# A nanobody against ribonuclease P protein component 4

The target, ribonuclease P protein component 4 from a Candidatus Woesearchaeota archaeon: MVKKYINKLKQKKTALERIDELFKKAKESFNKEPKLSNRHAQLARRIAMKYKVKIPAEFKRRICKNCHAYLVPGRNCRVRTRKGHMVYYCLSCKGFMRVGYKAKL

The starting nanobody (VHH): QVQLQESGGGLVQAGGSLRLSCAASGTDFDRVSAGWYRQAPGKERELVAGINYFDDTNYADSVKGRFTISRDNAKNTVYLQMNSLKPEDTAVYYCAVRQLLLNGIPTYKDYWGQGTQVTVSS

Predicted starting complex, target first:
Amino acid sequence: MVKKYINKLKQKKTALERIDELFKKAKESFNKEPKLSNRHAQLARRIAMKYKVKIPAEFKRRICKNCHAYLVPGRNCRVRTRKGHMVYYCLSCKGFMRVGYKAKL
Amino acid sequence: QVQLQESGGGLVQAGGSLRLSCAASGTDFDRVSAGWYRQAPGKERELVAGINYFDDTNYADSVKGRFTISRDNAKNTVYLQMNSLKPEDTAVYYCAVRQLLLNGIPTYKDYWGQGTQVTVSS
């Protein structure tokens, strides 16, 4: 077993755990400090790029692809279901983000 | 291994209410999406209500305004409050949990309960 390969897998696992924690903090801080929520989401995005890990799909829907704001449906973004996909409208930057529709959890 | 135990089903008159519960073991519930599916005889299984990792909820159109999903992470339990029940709500209701796994690549593992019968008489 190659020690270097195992260390890389541990780094990616740790990066994903940090990303998960940052989104939890972003959720917790949104009502009182939405700018802090943005900073947590943006740091999670930078960690994902640094360690070349994919952010889980449900977390990616919480980041505006245009301005990188932390998105809360019904608060700072609007979500509409369209045939075959969902459309997120970010109230911060007035941009749209299309996401493939899924009828499952 | 995740195990799910549903409860709260049964026979109820039209217009009545039931509360379904699903207790999970073998996972930290704050790391999952959870929901309820139902399957009536001769029909495909359909999502009734879901609650995701961020506590966003989603409902089938046929139950909006009548059913409410919630969860208690301290008890590892998801609930479905079913009000204003109709005969067409008669089905086997299945608890479902989607666990997010963070082992280098984000992956999902799905778990299903055995189902609980809900019968709504007219």

The site comprised a helix running from target L9 to K27, a second stretch from V53 to R62, and the C-terminal tail ending in L105. In the starting model, the nanobody's CDR1 and CDR2 met the charges of the helix and the region around target F59, CDR3 lay across target L16 and P56, and framework residues rested on the tail. Numbering is sequential along each chain, with no antibody scheme.

All structures and changes in binding described here were predicted, and none was measured. Each round mutated the best design so far, called the reference, and was compared with it.

## Around target D20 and the C-terminal tail

Round 1 combined R31Q in CDR1 with R98E in CDR3, and ranked far worse. The variant could not be placed reliably on the target. Binder R31 had formed a salt bridge with target D20, and R98 a hydrogen bond to the backbone of target L105. Glutamine lacks the charge for the first, and glutamate cannot donate the second. The starting design remained the reference.

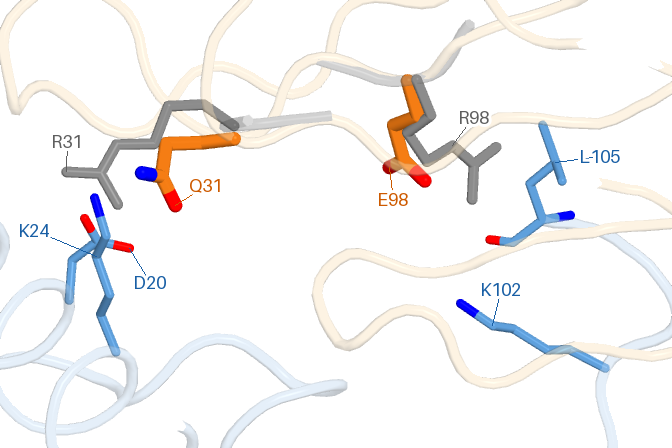
R31Q and R98E overlaid on the earlier pose near target D20, K24, K102 and L105, with old side chains gray, new ones orange and target residues blue. These views use one predicted model apiece and draw its polar contacts as dashes; some don't hold up in repeat predictions, and the text doesn't count them.

In round 2, G35V in CDR1 and Y53R in CDR2 improved predicted binding. Binder Y53 had hydrogen-bonded to target D20. Arginine made a salt bridge there, also bonded to the D20 backbone, and still lay against target F59, while its own backbone bonded to target K27. Binder V35 and R98 both settled against target L105. Charge pairing and added packing may each have contributed, and this variant became the reference.

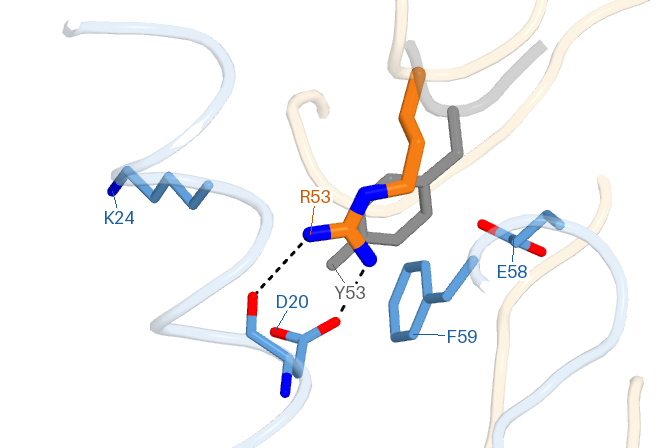
Y53R beside target D20, K24, E58 and F59.

Round 3 introduced S33T in CDR1 with L102Y and I105D in CDR3, and ranked better. Binder Y102 covered target L16, E17 and D20 as leucine had, and added a hydrogen bond to D20, plausibly a good fit for this partly greasy, partly acidic surface. Binder T33 pressed against target L105, although V35 and R98 lost their packing there. Binder position 105 exchanged a glancing contact with target L16 for one with K54. All three mutations were carried forward.

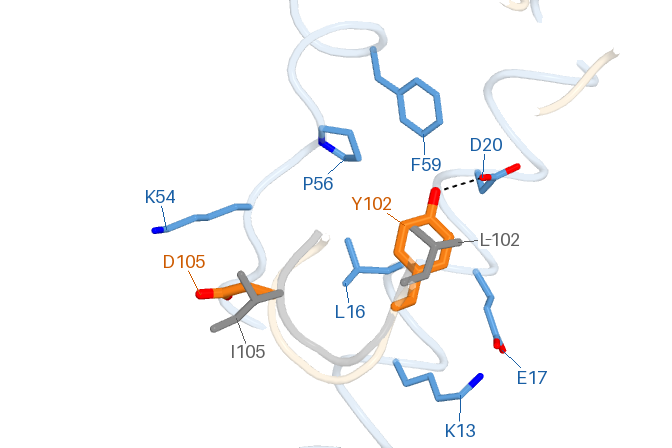
L102Y and I105D among target K13, L16, E17, D20, K54 and P56.

Round 4 made A34M and V35G in CDR1 and T57I in CDR2, and predicted affinity was higher. Binder M34 and the restored G35 only brushed target L105, and position 57 had no lasting contact before or after. Nearby, framework Y37 gained packing and a hydrogen bond with target L105, and framework L47 reached target A103, while binder N52 and N58 left L105. The benefit may have come indirectly from reseating the tail. This design became the reference.

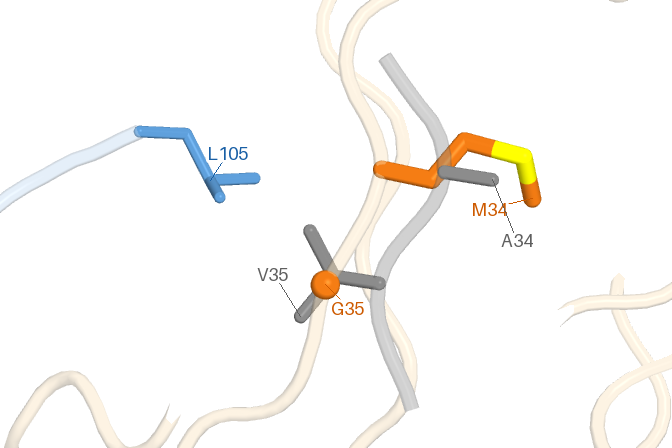
V35G and A34M near target L105.

## CDR2 and CDR3 against the helices

In round 5, the CDR2 mutations F54W, D56S and N58Y greatly reduced predicted binding. Binder F54 had nestled among target F23, K27, E58, F59 and R62. Tryptophan added a hydrogen bond to target Y70 but lost F23 and a backbone bond to R62. Serine gave up the salt bridge from binder D56 to target R62, and tyrosine lost the bond from binder N58 to the target K102 backbone. These losses apparently outweighed the gains, and the variant was dropped.

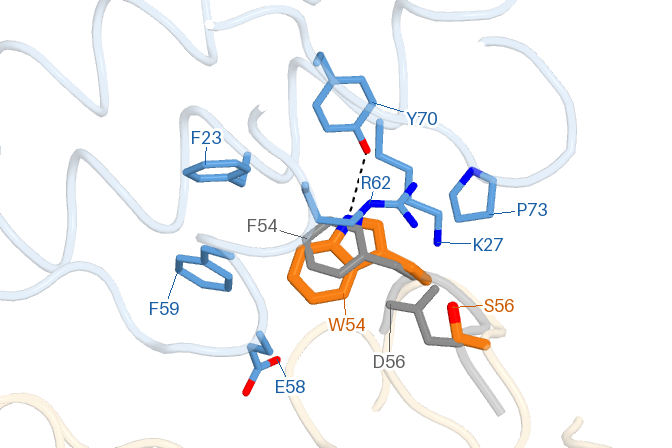
F54W and D56S beside target F23, K27, F59, R62 and Y70.

Round 6 changed CDR3 with R98H, L100Q and Y102E. It ranked far worse, yielded no dependable complex and was discarded. In the reference, binder R98 lay against target L105 and binder L100 against target P56, a nonpolar partner less suited to glutamine. Glutamate at binder 102 would also face the acidic target E17 and D20, where repulsion is likely.

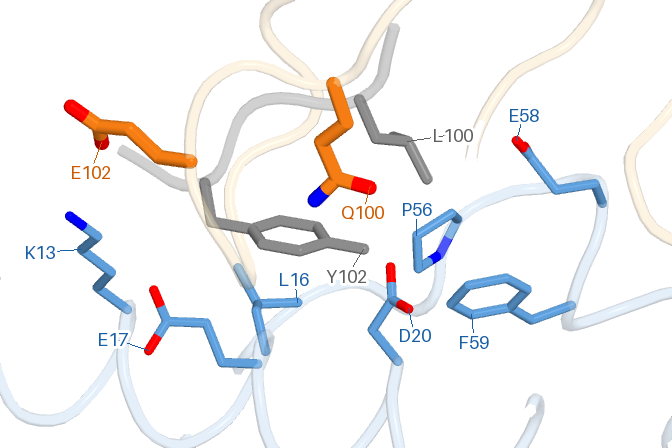
Y102E and L100Q overlaid on the earlier pose near target L16, E17, D20 and P56.

Round 7, with G50Q and F54I in CDR2 and D105S in CDR3, was expected to be a far weaker binder and was not kept. Its position on the target was uncertain. The mutations removed the aromatic ring of binder F54, shortened the side chain resting on target K54, and added bulk where binder G50 had grazed target L105. Their effects could not be separated.

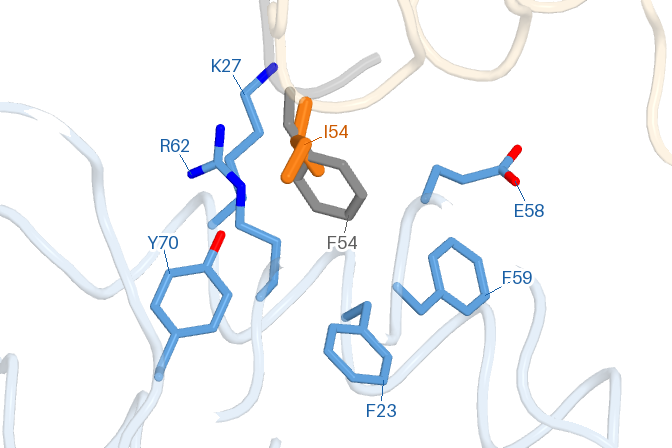
F54I overlaid on the earlier pose near target F23, K27, E58, F59 and R62.

For round 8, R31F, L100Y and Y102L gave much lower predicted affinity, with no trustworthy binding geometry. Binder R31 had by now paired with both target D20 and E21, and Y102 had bonded to D20. Neither hydrophobic replacement could do so, and tyrosine at binder 100 may have crowded target P56. The reference stood.

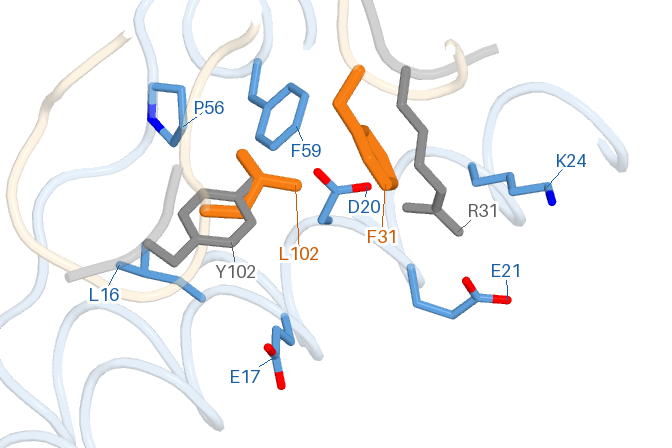
Y102L and R31F overlaid on the earlier pose near target L16, E17, D20, E21 and K24.

Round 9 paired F54Y with D105E, which were expected to hurt and were not retained. Binder Y54 kept target K27, F59 and R62 but lost F23, E58 and the backbone bond to R62, suggesting that even an added hydroxyl disturbed the fit. Binder E105 left target K54 and only skimmed L16. Target E58 gained a salt bridge with binder R53 but lost its hydrogen bond from Y108.

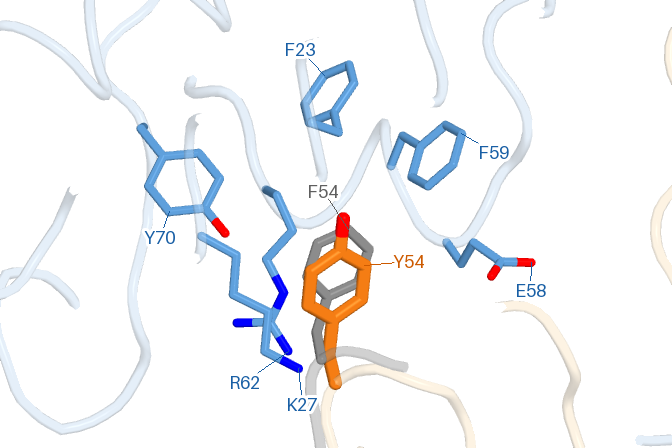
F54Y among target F23, K27, E58, F59 and R62.

In round 10, R53L and D56W ranked far worse, and the model found no convincing placement. Both CDR2 positions had held salt bridges, binder R53 with target D20 and binder D56 with target R62. Uncharged replacements could supply neither, which probably explained the result. The pair was set aside.

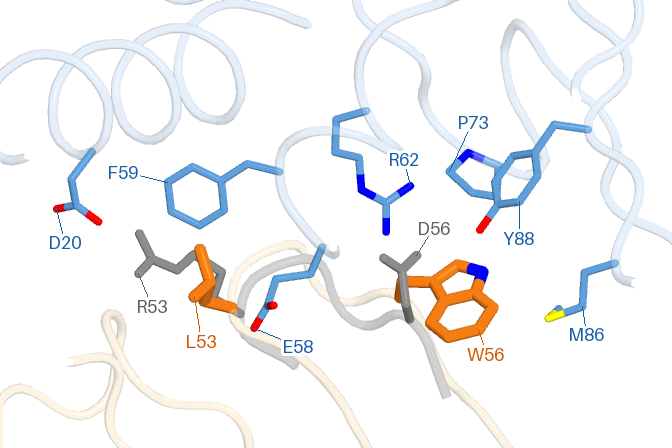
R53L and D56W overlaid on the earlier pose near target D20, E58, F59 and R62.

## The CDR3 loop and its neighbours

Round 11 made L100G and G104D, and predicted binding was greatly reduced. Binder L100 had rested on target P56, and G104 had lightly touched target L9, K12 and L16. Neither replacement held a contact. The nanobody shifted, gaining CDR1 contacts with target D20 and K24 while binder Y102 slipped off E17. CDR3 may have lost its seating, and the variant was not kept.

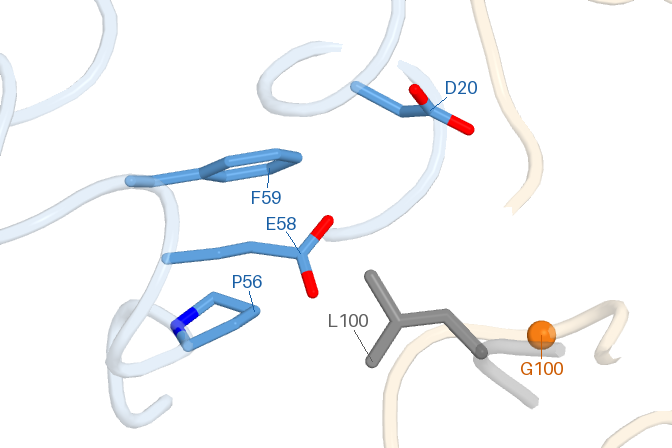
L100G near target D20, P56, E58 and F59.

With Y59F in CDR2 and Y102K and G104A in CDR3, round 12 left predicted binding about unchanged. Binder K102 still covered target L16, E17 and D20, losing K13 but replacing the hydrogen bond to D20 with a salt bridge. Lysine's hydrocarbon stem and charged tip could thus plausibly stand in for tyrosine. Binder A104 fitted against target L9 and K12, and binder F59 kept the backbone bond to target Y101. The reference was retained.

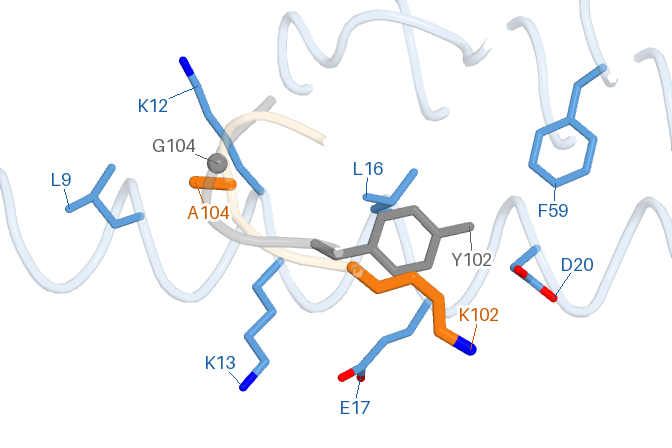
Y102K and G104A beside target L9, K12, K13, L16, E17 and D20.

Round 13 enlarged three side chains through T33L, F54W and G104W, and ranked far worse. No reliable complex emerged, and the variant was dropped. Binder T33 had sat against target L105, F54 beside target F23 and F59, and G104 close to target L9, K12 and L16. Crowding at any of these sites was a possible cause.

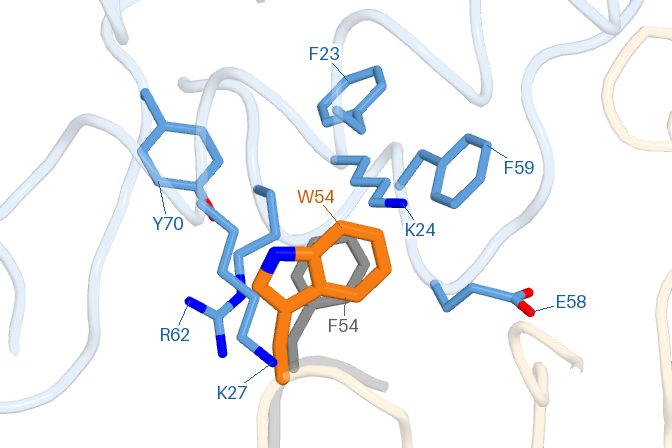
F54W overlaid on the earlier pose near target F23, K27, F59, R62 and Y70.

Round 14 combined G35K, F54I and Y108H, which were expected to hurt severely and were not adopted. The binding geometry was unresolved. Lysine put a long, charged chain where binder G35 had skirted target L105, isoleucine again removed the ring at binder 54, and histidine may have been too short to preserve the bond from binder Y108 to target E58.

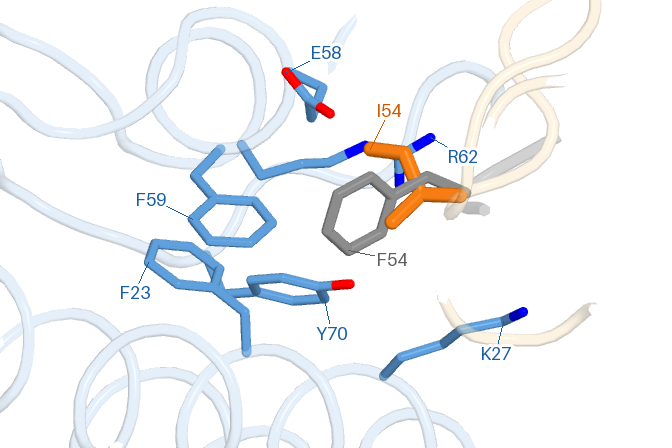
F54I overlaid on the earlier pose beside target F23, K27, E58, F59 and R62.

## The flanks of CDR2 and the acidic helix face

In round 15, N52D, Y59F and P106L lowered predicted affinity. Binder 52 went from grazing target E58 to a salt bridge with target R61. However, binder L106 kept only target P56, whereas proline had also covered L16 and K54. Binder F59 lost the bond to target Y101, and framework L47 left target A103 and L105. The new charge pair seemingly did not offset the looser fit, and the reference stayed.

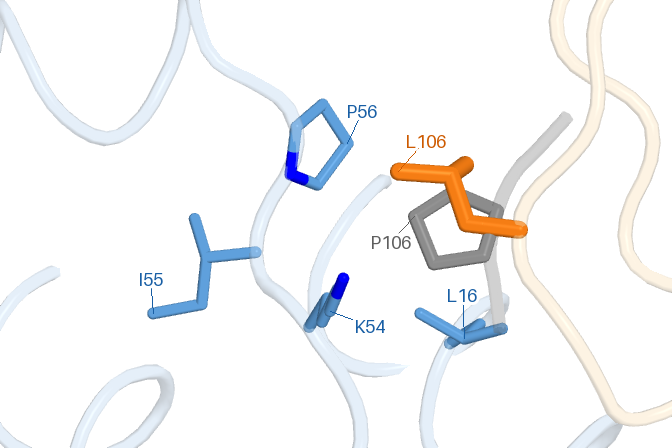
P106L near target L16, K54, I55 and P56.

Round 16, with D56Y and Y59F, was expected to be a much weaker binder and was discarded. Binder Y56 traded the salt bridge with target R62 for packing on target K27 and F59 and a bond to the F23 backbone. Binder F54, N58 and F59 lost their hydrogen bonds to target R62, K102 and Y101, respectively. Since Y59F had been tolerated in round 12, D56Y was the likelier cause.

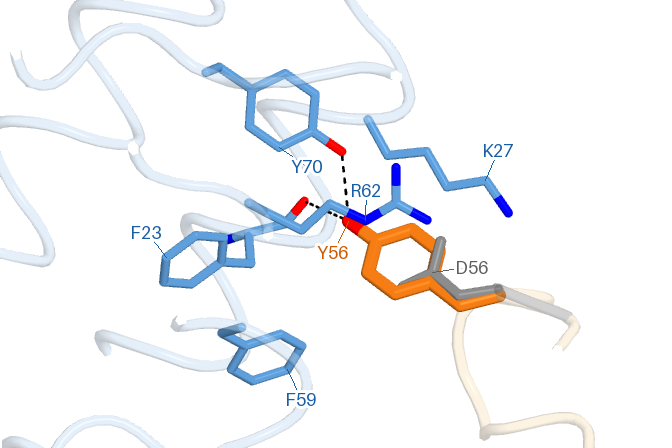
D56Y near target F23, K27, F59 and R62, with the old binder overlaid on the new pose.

Round 17 made R31K, F54M and Y102F, and ranked far worse despite the conservative substitutions. Binder K31 kept its charge but lost the salt bridges to target D20 and E21, and binder F102 lost target D20 and K13. Binder M54 held target F59 and R62 and reached Y70, but gave up F23, K27 and E58. A weakened grip on the first helix was a likely explanation, and the reference was unchanged.

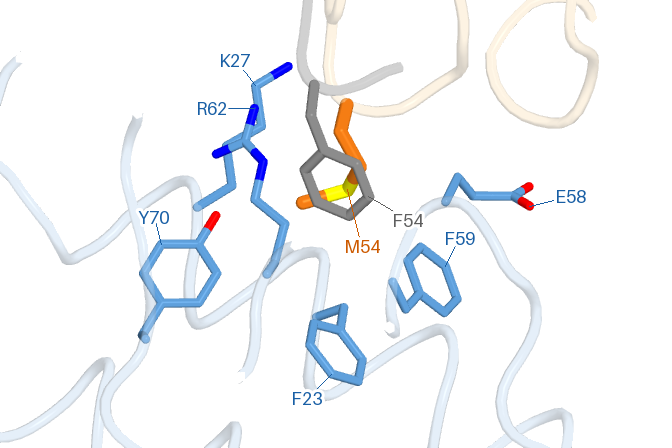
F54M among target F23, K27, F59, R62 and Y70.

In round 18, R31H, N58D and Y102N reduced predicted binding. Binder H31 lost the salt bridges to target D20 and E21. Binder N102 bonded to the target K13 backbone but no longer covered E17 or D20. Binder D58 exchanged its bond to target K102 for a salt bridge with R61, and contacts along the tail rearranged. The gains apparently did not compensate, and the variant was not kept.

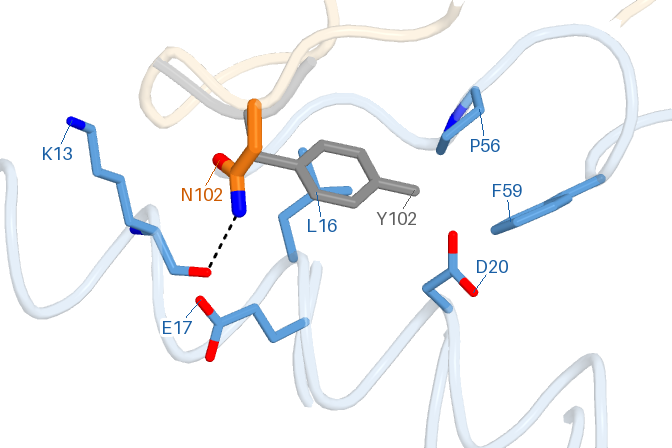
Y102N beside target K13, L16, E17 and D20.

## The interface as a whole

The best design was that of round 4, carrying S33T, A34M, Y53R, T57I, L102Y and I105D. It ranked far better than the start, and its interface was modelled with confidence.

Its sequence: QVQLQESGGGLVQAGGSLRLSCAASGTDFDRVTMGWYRQAPGKERELVAGINRFDDINYADSVKGRFTISRDNAKNTVYLQMNSLKPEDTAVYYCAVRQLLYNGDPTYKDYWGQGTQVTVSS

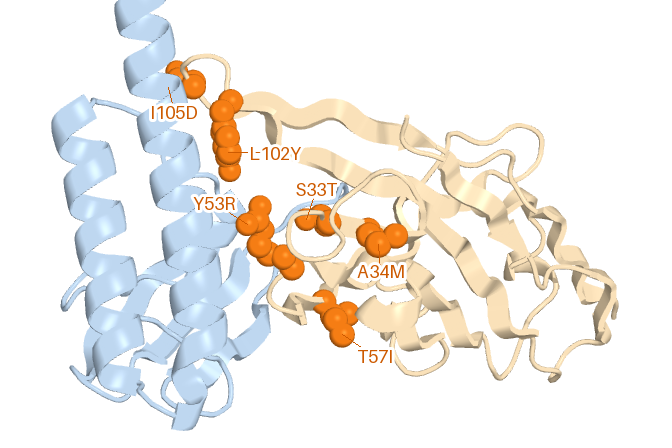
The final complex, with the target pale blue, the binder pale orange and side chains that differ from the start as orange spheres.

Because mutations always came in groups, preferences at single positions remain inferences. The predictions favored surrounding target D20 with arginines at binder 31 and 53 and a long hydrogen-bond donor at 102, either tyrosine or possibly lysine. Beside target F23, F59 and R62, they favored phenylalanine at binder 54 and aspartate at 56, and every variant replacing either ranked worse. They also favored binder L100 and P106 against target P56, Y108 bonded to target E58, and a tail held by binder T33, Y37, L47 and R98, with glycine sufficient at 35.

The changes to avoid, on these predictions, were removing the charged partners of target D20 and R62, placing an acid at binder 102, reshaping the ring at 54, and adding large side chains at the glycines bordering the interface.